# Tuning a nanobody against the toxin YoeB

The target is the toxin YoeB from the Patescibacteria group, possibly a single domain of it. The site is a largely hydrophobic patch of strands bordered by loops and charged residues.

Target sequence: MELRFTTSFEAEHKKITRGNDPLKRKIKKQLRLLLANINHPSLRLHKLASGLFWSISIDKSVRALIIIEKEWIYVYHIGKHEDVY

Starting nanobody: EVQLLESGGGEVQPGGSLRLSCAASGFTVGSHIMSWYRQAPGKQREWVSTIFPDGRLFYAESVKGRFTISRDNAKNTLYLQMSSLRAEDTAVYYCARLDIIWRGGLPYVKIVWGQGTLVTVKP

Predicted complex (target, then binder):
């Protein structure tokens, strides 16, 4: 099982971690947990109604959207609690 | 304003092929997450396939190797090439645009649906 990142994730990750090393470290920690145990309670794994996306918790206000495949997990997007699309 | 119009459905024998089209207006398909869904009689609508703006493709396990999603940005059209069709593929097929929104600290996917096109695979 491997992680793969999209350009959407890379762009948003850069934005939200600028000047925020604690968040950067927490993202890294949660992604390591995801690879080690996708059911780890701190991830709060949640399947969205789309049938494609899942979300995991980074911290109280930041979640990441993922797509789970047989051999890898795509980390599609990361966003703050109050972000609107 | 935003509209998705599917076409190409019909009746086909098992093992046959069909190509579905979805003409989009009010937005550009190449800039959005575009998907196909299907709903068999008496069943819940289920995800079939997705194409992302960067060209990455995803398929439900039940259709891998048999269905191919694609798009033509010049024609603003999404396609689903279906082959090796089986009776269980009988469904109304929906084109969809997926919009990710964040509400109350949780991400949601808002789906803009097309009208649907019926595919019937004869037993």
């Amino acid at each position: 099982m491997e992680l793969r990142f999209t350009t959407s994730f890379e762009a948003e990750h850069k934005k939200i971690t600028r000047g925020n090393d604690p968040l950067k470290r927490k993202i890294k920690k949660q992604l390591r947990l995801l690879l080690a145990n996708i059911n780890h309670p701190s991830l709060r794994l949640h399947k969205l109604a789309s049938g494609l996306f899942w979300s995991i918790s980074i911290d109280k206000s930041v979640r990441a959207l993922i797509i789970i495949e047989k051999e890898w997990i795509y980390v599609y997007h990361i966003g703050k609690h109050e972000d609107v699309y | 304003e935003v509209q998705l119009l599917e076409s190409g459905g019909g009746e086909v024998q098992p093992g046959g092929s069909l190509r579905l089209s979805c003409a989009a207006s009010g937005f550009t398909v190449g800039s959005h997450i575009m998907s196909w869904y299907r709903q068999a009689p008496g069943k819940q609508r289920e995800w079939v396939s997705t194409i992302f703006p960067d060209g990455r493709l995803f398929y439900a396990e039940s259709v891998k190797g048999r269905f191919t999603i694609s798009r033509d940005n010049a024609k603003n059209t999404l396609y689903l090439q279906m082959s090796s069709l089986r009776a269980e593929d009988t469904a109304v097929y929906y084109c969809a645009r997926l919009d990710i929104i964040w509400r109350g600290g949780l991400p949601y996917v808002k789906i803009v649906w097309g009208q649907g096109t019926l595919v019937t695979v004869k037993p």

All structures and binding outcomes here are computed rather than measured. Numbering runs sequentially along each chain, not by an antibody scheme. Each mutant is made from, and compared with, the best nanobody so far, called the parent sequence.

## The CDR loops across the site

Q: Is predicted binding better after R56F+F58K+G104S, or not?

A: Not better; about unchanged. In CDR2, Phe56 keeps arginine's contact with target Tyr74 and adds Trp72. Lys58 gives up target Tyr74 but forms a salt bridge with Glu69, while binder Phe52 loses target Leu52. Ser104 in CDR3, like the glycine, only grazes target His81. Gains and losses may cancel, and the edits are dropped.

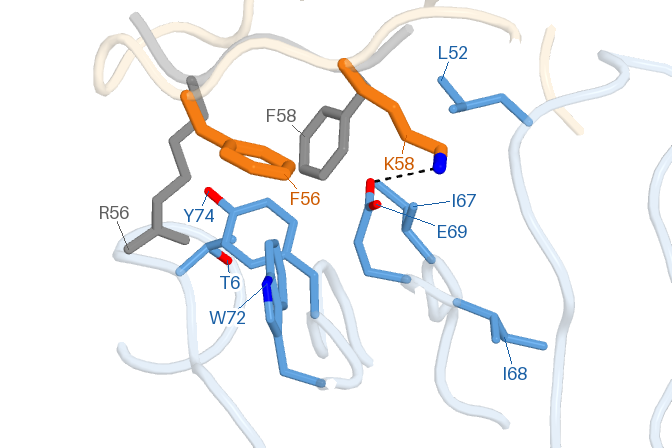
F58K and R56F near target Glu69, Trp72 and Tyr74, with old side chains gray, new ones orange and target residues blue. Here and below, any dashes link polar atoms that lie close in one sampled model; the text counts only contacts that most of the models share.

Q: Should the I100K+G105S+I111W mutant bind worse than the parent sequence?

A: Yes, it is predicted to be worse, and it cannot be placed reliably. In the parent CDR3, Ile100 rests on target Phe53, Leu65 and Tyr76, Gly105 hydrogen-bonds through its backbone to target His81, and Ile111 has no stable contact. Lysine may suit that hydrophobic patch poorly, but its effect is not isolated.

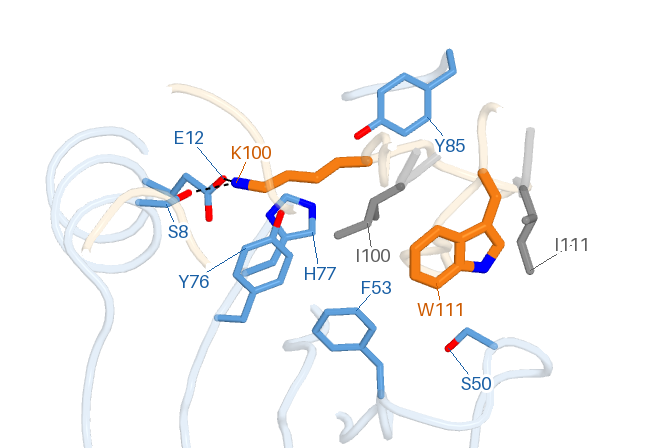
I100K and I111W with target Ser50, Phe53, Tyr76 and His77.

Q: Does Y108F make the nanobody bind better?

A: No, predicted binding stays about the same. Neither ring makes lasting contact from this CDR3 position, so the hydroxyl probably matters little. Tyrosine stays.

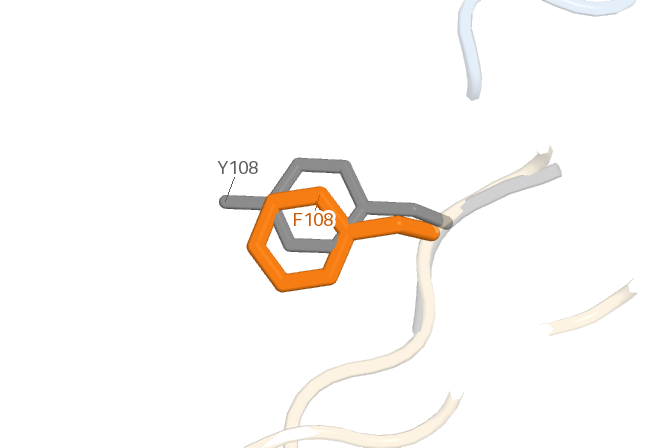
Y108F, with no target residue close enough to draw.

Q: Is binding better after I33W+F58V+G104F, or not?

A: Not. It is predicted to be far worse, with no dependable pose. In the parent sequence, CDR1's Ile33 meets target Phe53 and Tyr76, CDR2's Phe58 covers target Leu52, Ile67, Glu69 and Tyr74, and Gly104 skims target His81. Tryptophan may crowd its site while valine leaves a gap, though the edits cannot be separated.

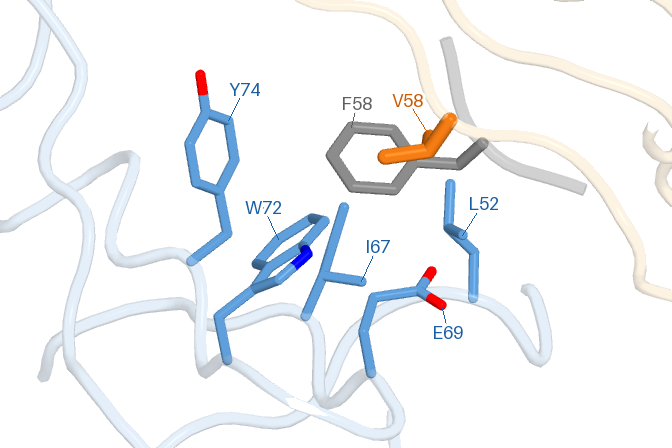
F58V with target Leu52, Ile67, Glu69 and Tyr74.

Q: Should we expect T28S+L106F+Y108D to bind worse than the parent sequence?

A: No, it is expected to bind far better, and all three edits carry forward. The pose shifts. Where CDR3's Leu106 meets only target Arg63, Phe106 lies against Ser61, Val62, Arg63 and His81. Binder Asp108 brushes target Leu48, and position 28 in CDR1 remains out of contact.

Binder Ile100 also gains target His77, while binder Trp102, Pro107 and Val109 each shed a contact. A flat ring plausibly suits the arginine and histidine surfaces, but no single edit can take the credit.

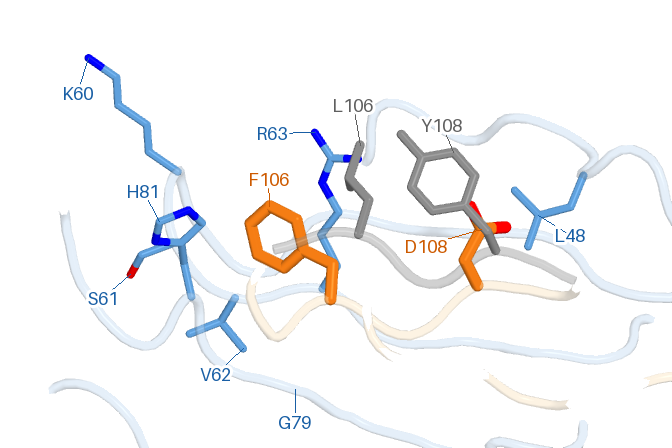
L106F and Y108D with target Leu48, Ser61, Val62, Arg63 and His81, the old binder laid onto the new pose.

## CDR3 along the strands and their flanking loops

Q: Does L98R improve binding?

A: No, predicted binding is far worse. Leu98, early in CDR3, only lightly touches target Ser50 and Phe53, and the arginine mutant has no trustworthy pose. A long, charged side chain may be hard to accommodate there.

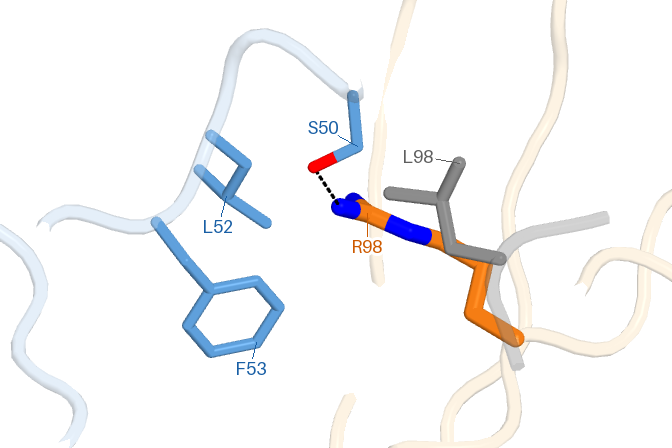
L98R with target Ser50, Leu52 and Phe53.

Q: Is binding better after G105D, or not?

A: Not. It is modelled as worse. Gly105 skims target Gly79 through Glu82, whereas aspartate grazes Arg63 and His81. Binder Phe106 loses target Ser61 and Val62, and binder Trp102 trades target His77 for Lys80 and His81. Glycine's flexibility may help seat its neighbours.

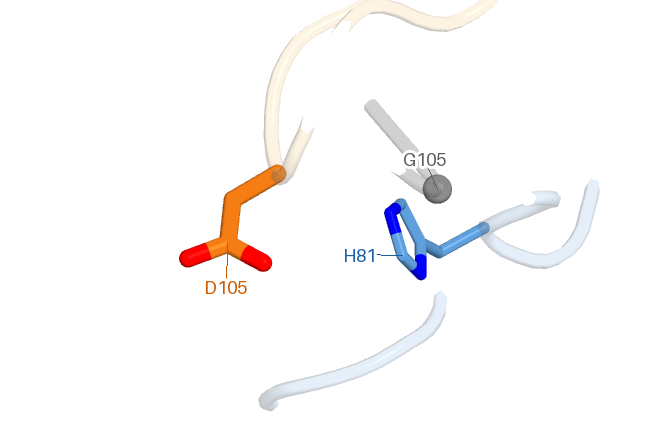
G105D beside target His81, the old binder laid onto the new pose.

Q: Should the P107A mutant bind worse than the parent sequence?

A: Yes, far worse in the prediction. Pro107 sits against target Arg63, Leu65 and His77, and alanine holds none of these. Binder Phe106 also loses target Ser61 and Val62, suggesting that proline's ring both fills space and shapes the loop.

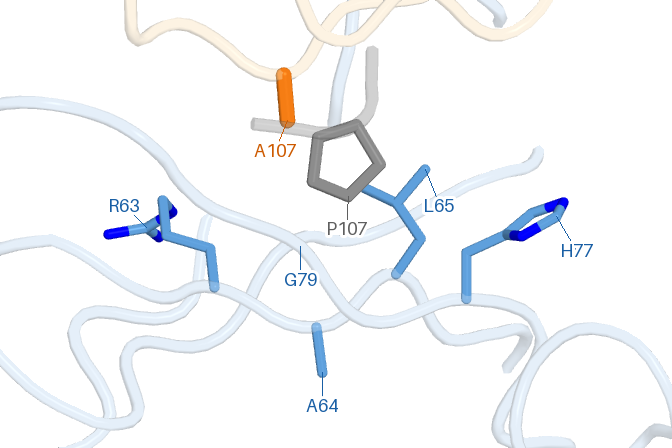
P107A with target Arg63, Leu65 and His77.

Q: Does G105Q+F106I+I111N make the nanobody bind better?

A: No, computed binding is far worse. Gln105 gains packing and a backbone hydrogen bond with target His81, but Ile106 exchanges the whole phenylalanine site for target His46. Asn111 loses isoleucine's contact with target Ser50, and binder Ile100 leaves target Phe53. The lost packing apparently outweighs the new bond.

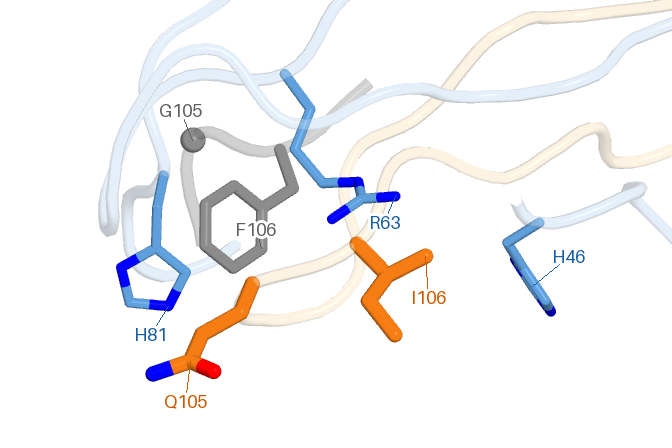
F106I and G105Q with target His46, Arg63 and His81, the old binder laid onto the new pose.

Q: Is binding better after G104K+P107I+D108M, or not?

A: Not. The prediction is far worse. Lys104 reaches target Tyr85, away from glycine's light contacts with Lys80 through Glu82. Ile107 keeps target Arg63 and Leu65 but loses His77, and Met108 no longer brushes target Leu48. Binder Phe106 again leaves target Ser61 and Val62, possibly because the proline is gone.

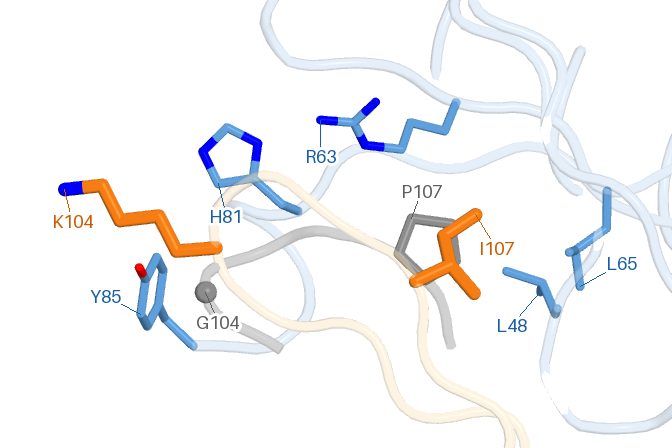
P107I and G104K with target Arg63, Leu65 and Tyr85, the old binder laid onto the new pose.

Q: Should P107L weaken binding relative to the parent sequence?

A: Yes, predicted binding is far weaker. Leucine reaches the same target residues as proline: Arg63, Leu65 and His77. Yet binder Phe106 loses target Ser61 and Val62, and binder Trp102 swaps target His77 for Lys80. Hydrophobic contact seems unable to replace proline's backbone constraint.

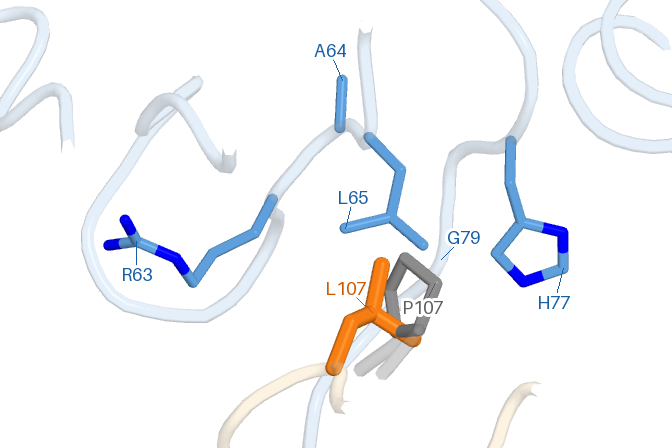
P107L with target Arg63, Leu65 and His77.

Q: Does I100S strengthen binding?

A: No, it is predicted to bind far worse. Isoleucine nestles among target Phe53, Leu65 and His77, while the small, polar serine offers a hydrogen bond to Tyr76 instead. Binder Phe52 and Phe106 lose contacts too, so nonpolar bulk here may steady the wider interface.

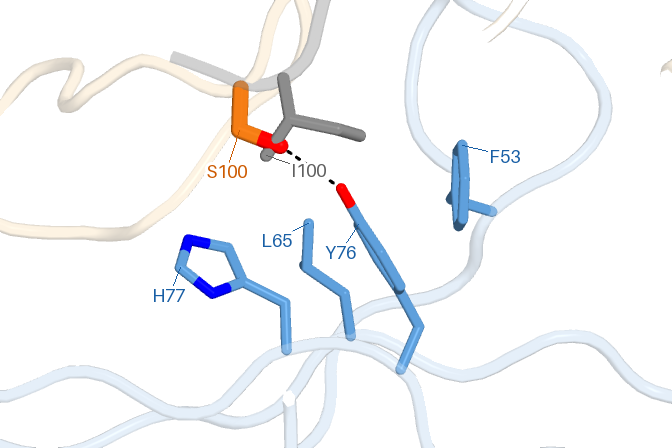
I100S with target Phe53, Leu65, Tyr76 and His77.

Q: Is binding better after F58K+F106R+P107M, or not?

A: Not. It is computed to be far worse. Lys58 only grazes target Glu69 and Tyr74, losing the ring's broad contact. Arg106 makes no lasting contact, perhaps repelled by target Arg63. Met107 keeps proline's partners and adds target Gly79, which evidently does not rescue the combination.

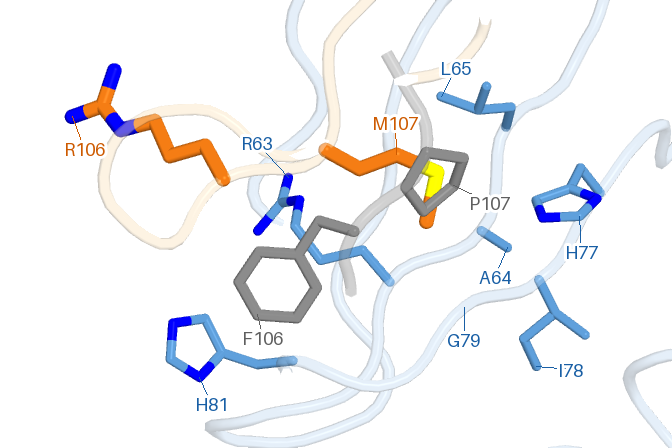
P107M and F106R with target Arg63, Leu65, His77, Gly79 and His81.

## The base of CDR3 and the CDR2 face

Q: Should the I111L mutant bind worse than the parent sequence?

A: No, it is predicted to bind better, and the edit is kept. Ile111, late in CDR3, presses on target Ser50, whereas leucine merely brushes Ala49 and Ser50. However, binder Leu98 now settles against target Ser50 and Phe53, and binder Val109 regains target Leu48. The different branching may let these neighbours fit more closely.

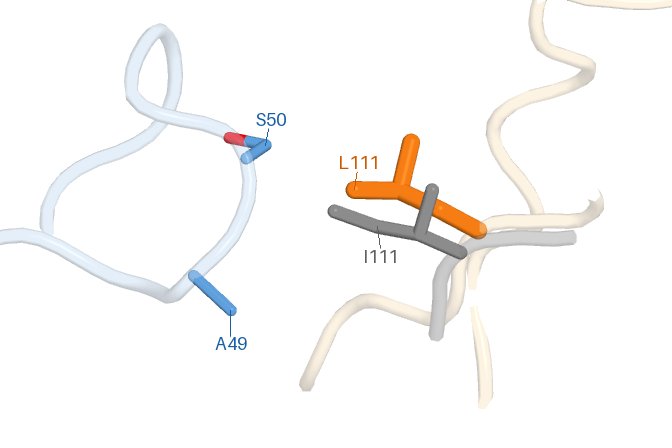
I111L with target Ala49 and Ser50.

Q: Does R56V+F58M+D108L make the nanobody bind better?

A: No, modelled binding is far worse. Val56 still meets target Tyr74, but Met58 loses target Leu52 and Glu69 while gaining Trp72. Leu108 lacks aspartate's faint contacts with target Leu48 and Leu65. Binder Trp47, Phe52 and Leu98 each lose a contact along target Ser50 to Leu52, suggesting a looser hold on that loop.

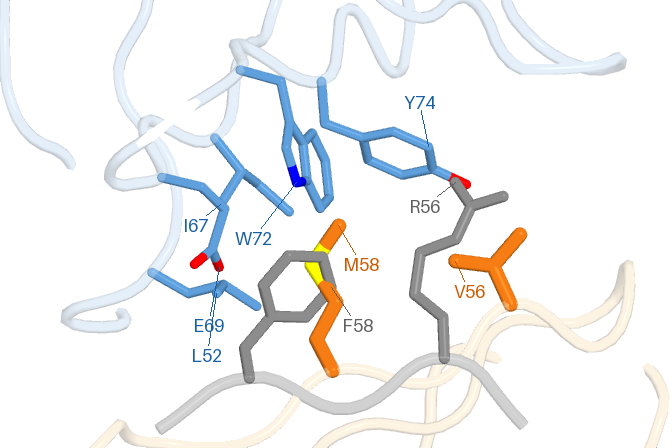
F58M and R56V with target Leu52, Ile67, Glu69, Trp72 and Tyr74.

## The tip of CDR3

Q: Is binding better after G104L, or not?

A: Not better; the prediction is about unchanged. Gly104's backbone hydrogen bond to the backbone of target Glu82 gives way to leucine contact with target Val84. The trade appears even, and glycine stays.

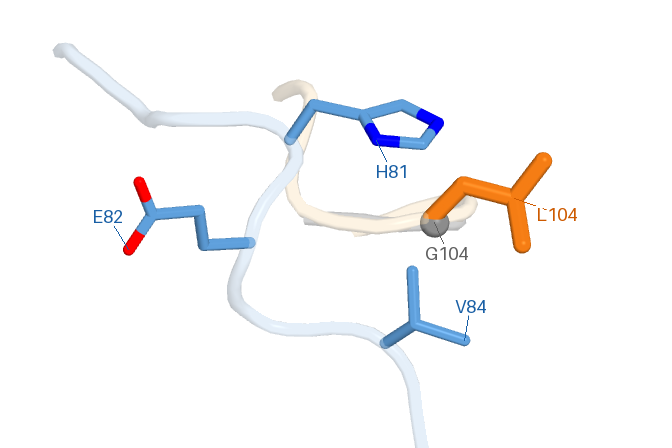
G104L with target His81, Glu82 and Val84.

Q: Should the W102Y mutant bind worse than the parent sequence?

A: No, it is expected to bind about the same. Tryptophan leans on target His77, while tyrosine hydrogen-bonds to His77 and to Glu12 in a target helix. These bonds may offset the smaller ring. Tryptophan is retained.

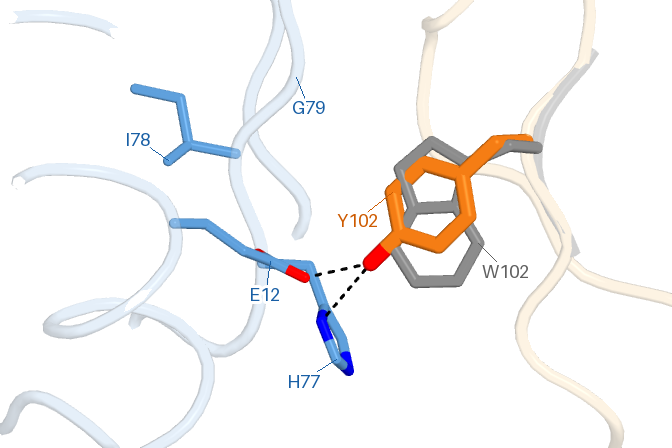
W102Y with target Glu12 and His77.

Q: Does T50N+G105D+F106N improve binding?

A: No, predicted binding is far worse, and no reliable pose emerges to explain it. In the parent sequence, CDR2's Thr50 touches target Leu52, Gly105 skims the target loop around Lys80, and Phe106 covers target Ser61 to Arg63 and His81. G105D is already unfavorable alone in an earlier parent, and losing the ring may add to the cost.

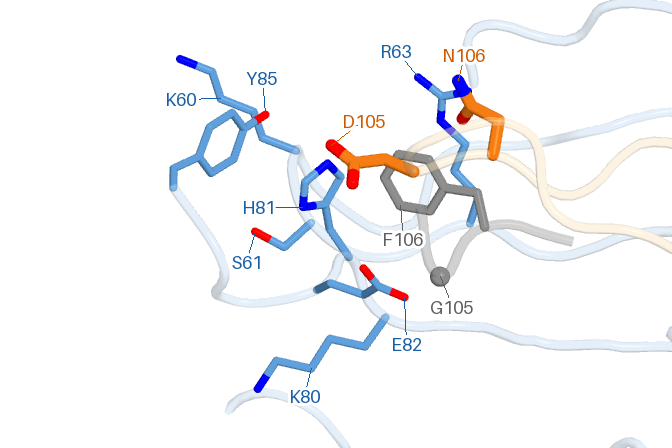
F106N and G105D with target Ser61, Arg63, His81 and Glu82, the mutant laid onto the earlier design's pose.

## The whole interface

The best design carries T28S+L106F+Y108D+I111L. It is predicted to bind far better than the start, with moderate confidence in its modelled interface.

Final sequence: EVQLLESGGGEVQPGGSLRLSCAASGFSVGSHIMSWYRQAPGKQREWVSTIFPDGRLFYAESVKGRFTISRDNAKNTLYLQMSSLRAEDTAVYYCARLDIIWRGGFPDVKLVWGQGTLVTVKP

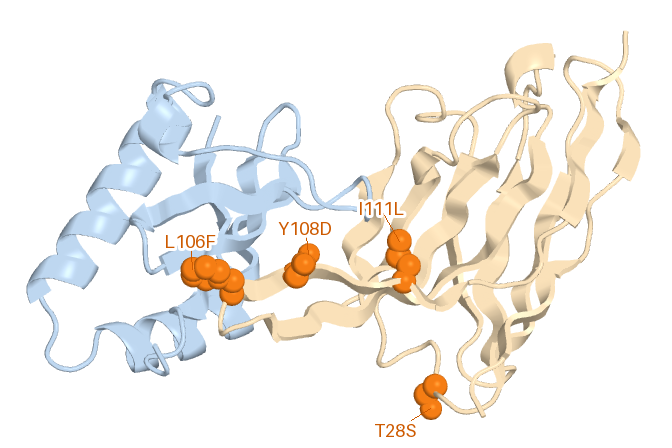
The final complex, with the target pale blue, the binder pale orange and side chains that differ from the start as orange spheres.

The predictions favor a hydrophobic, precisely shaped CDR3. Single edits support nonpolar bulk at binder position 100 against target Phe53, Leu65 and His77, proline at 107, glycine at 105, and leucines at 98 and 111 near target Ser50. An aromatic ring at 106, spanning target Ser61 to Arg63 and His81, also appears favored, although it is only tested alongside other edits.

Outside CDR3, the favored design lays binder Phe52 and Phe58 across target Leu52 and Ile67, while framework Tyr37 and Trp47 hold the target loop from Ser50 to Leu52. No single edit tests these contacts. There is latitude for tyrosine at binder position 102 and leucine at 104.

The predictions argue against arginine at binder position 98, aspartate at 105, a small polar residue at 100 and every tested replacement of Pro107. They also favor judging an edit by its neighbours, since a side chain can keep its own contacts while unseating the rest of the loop.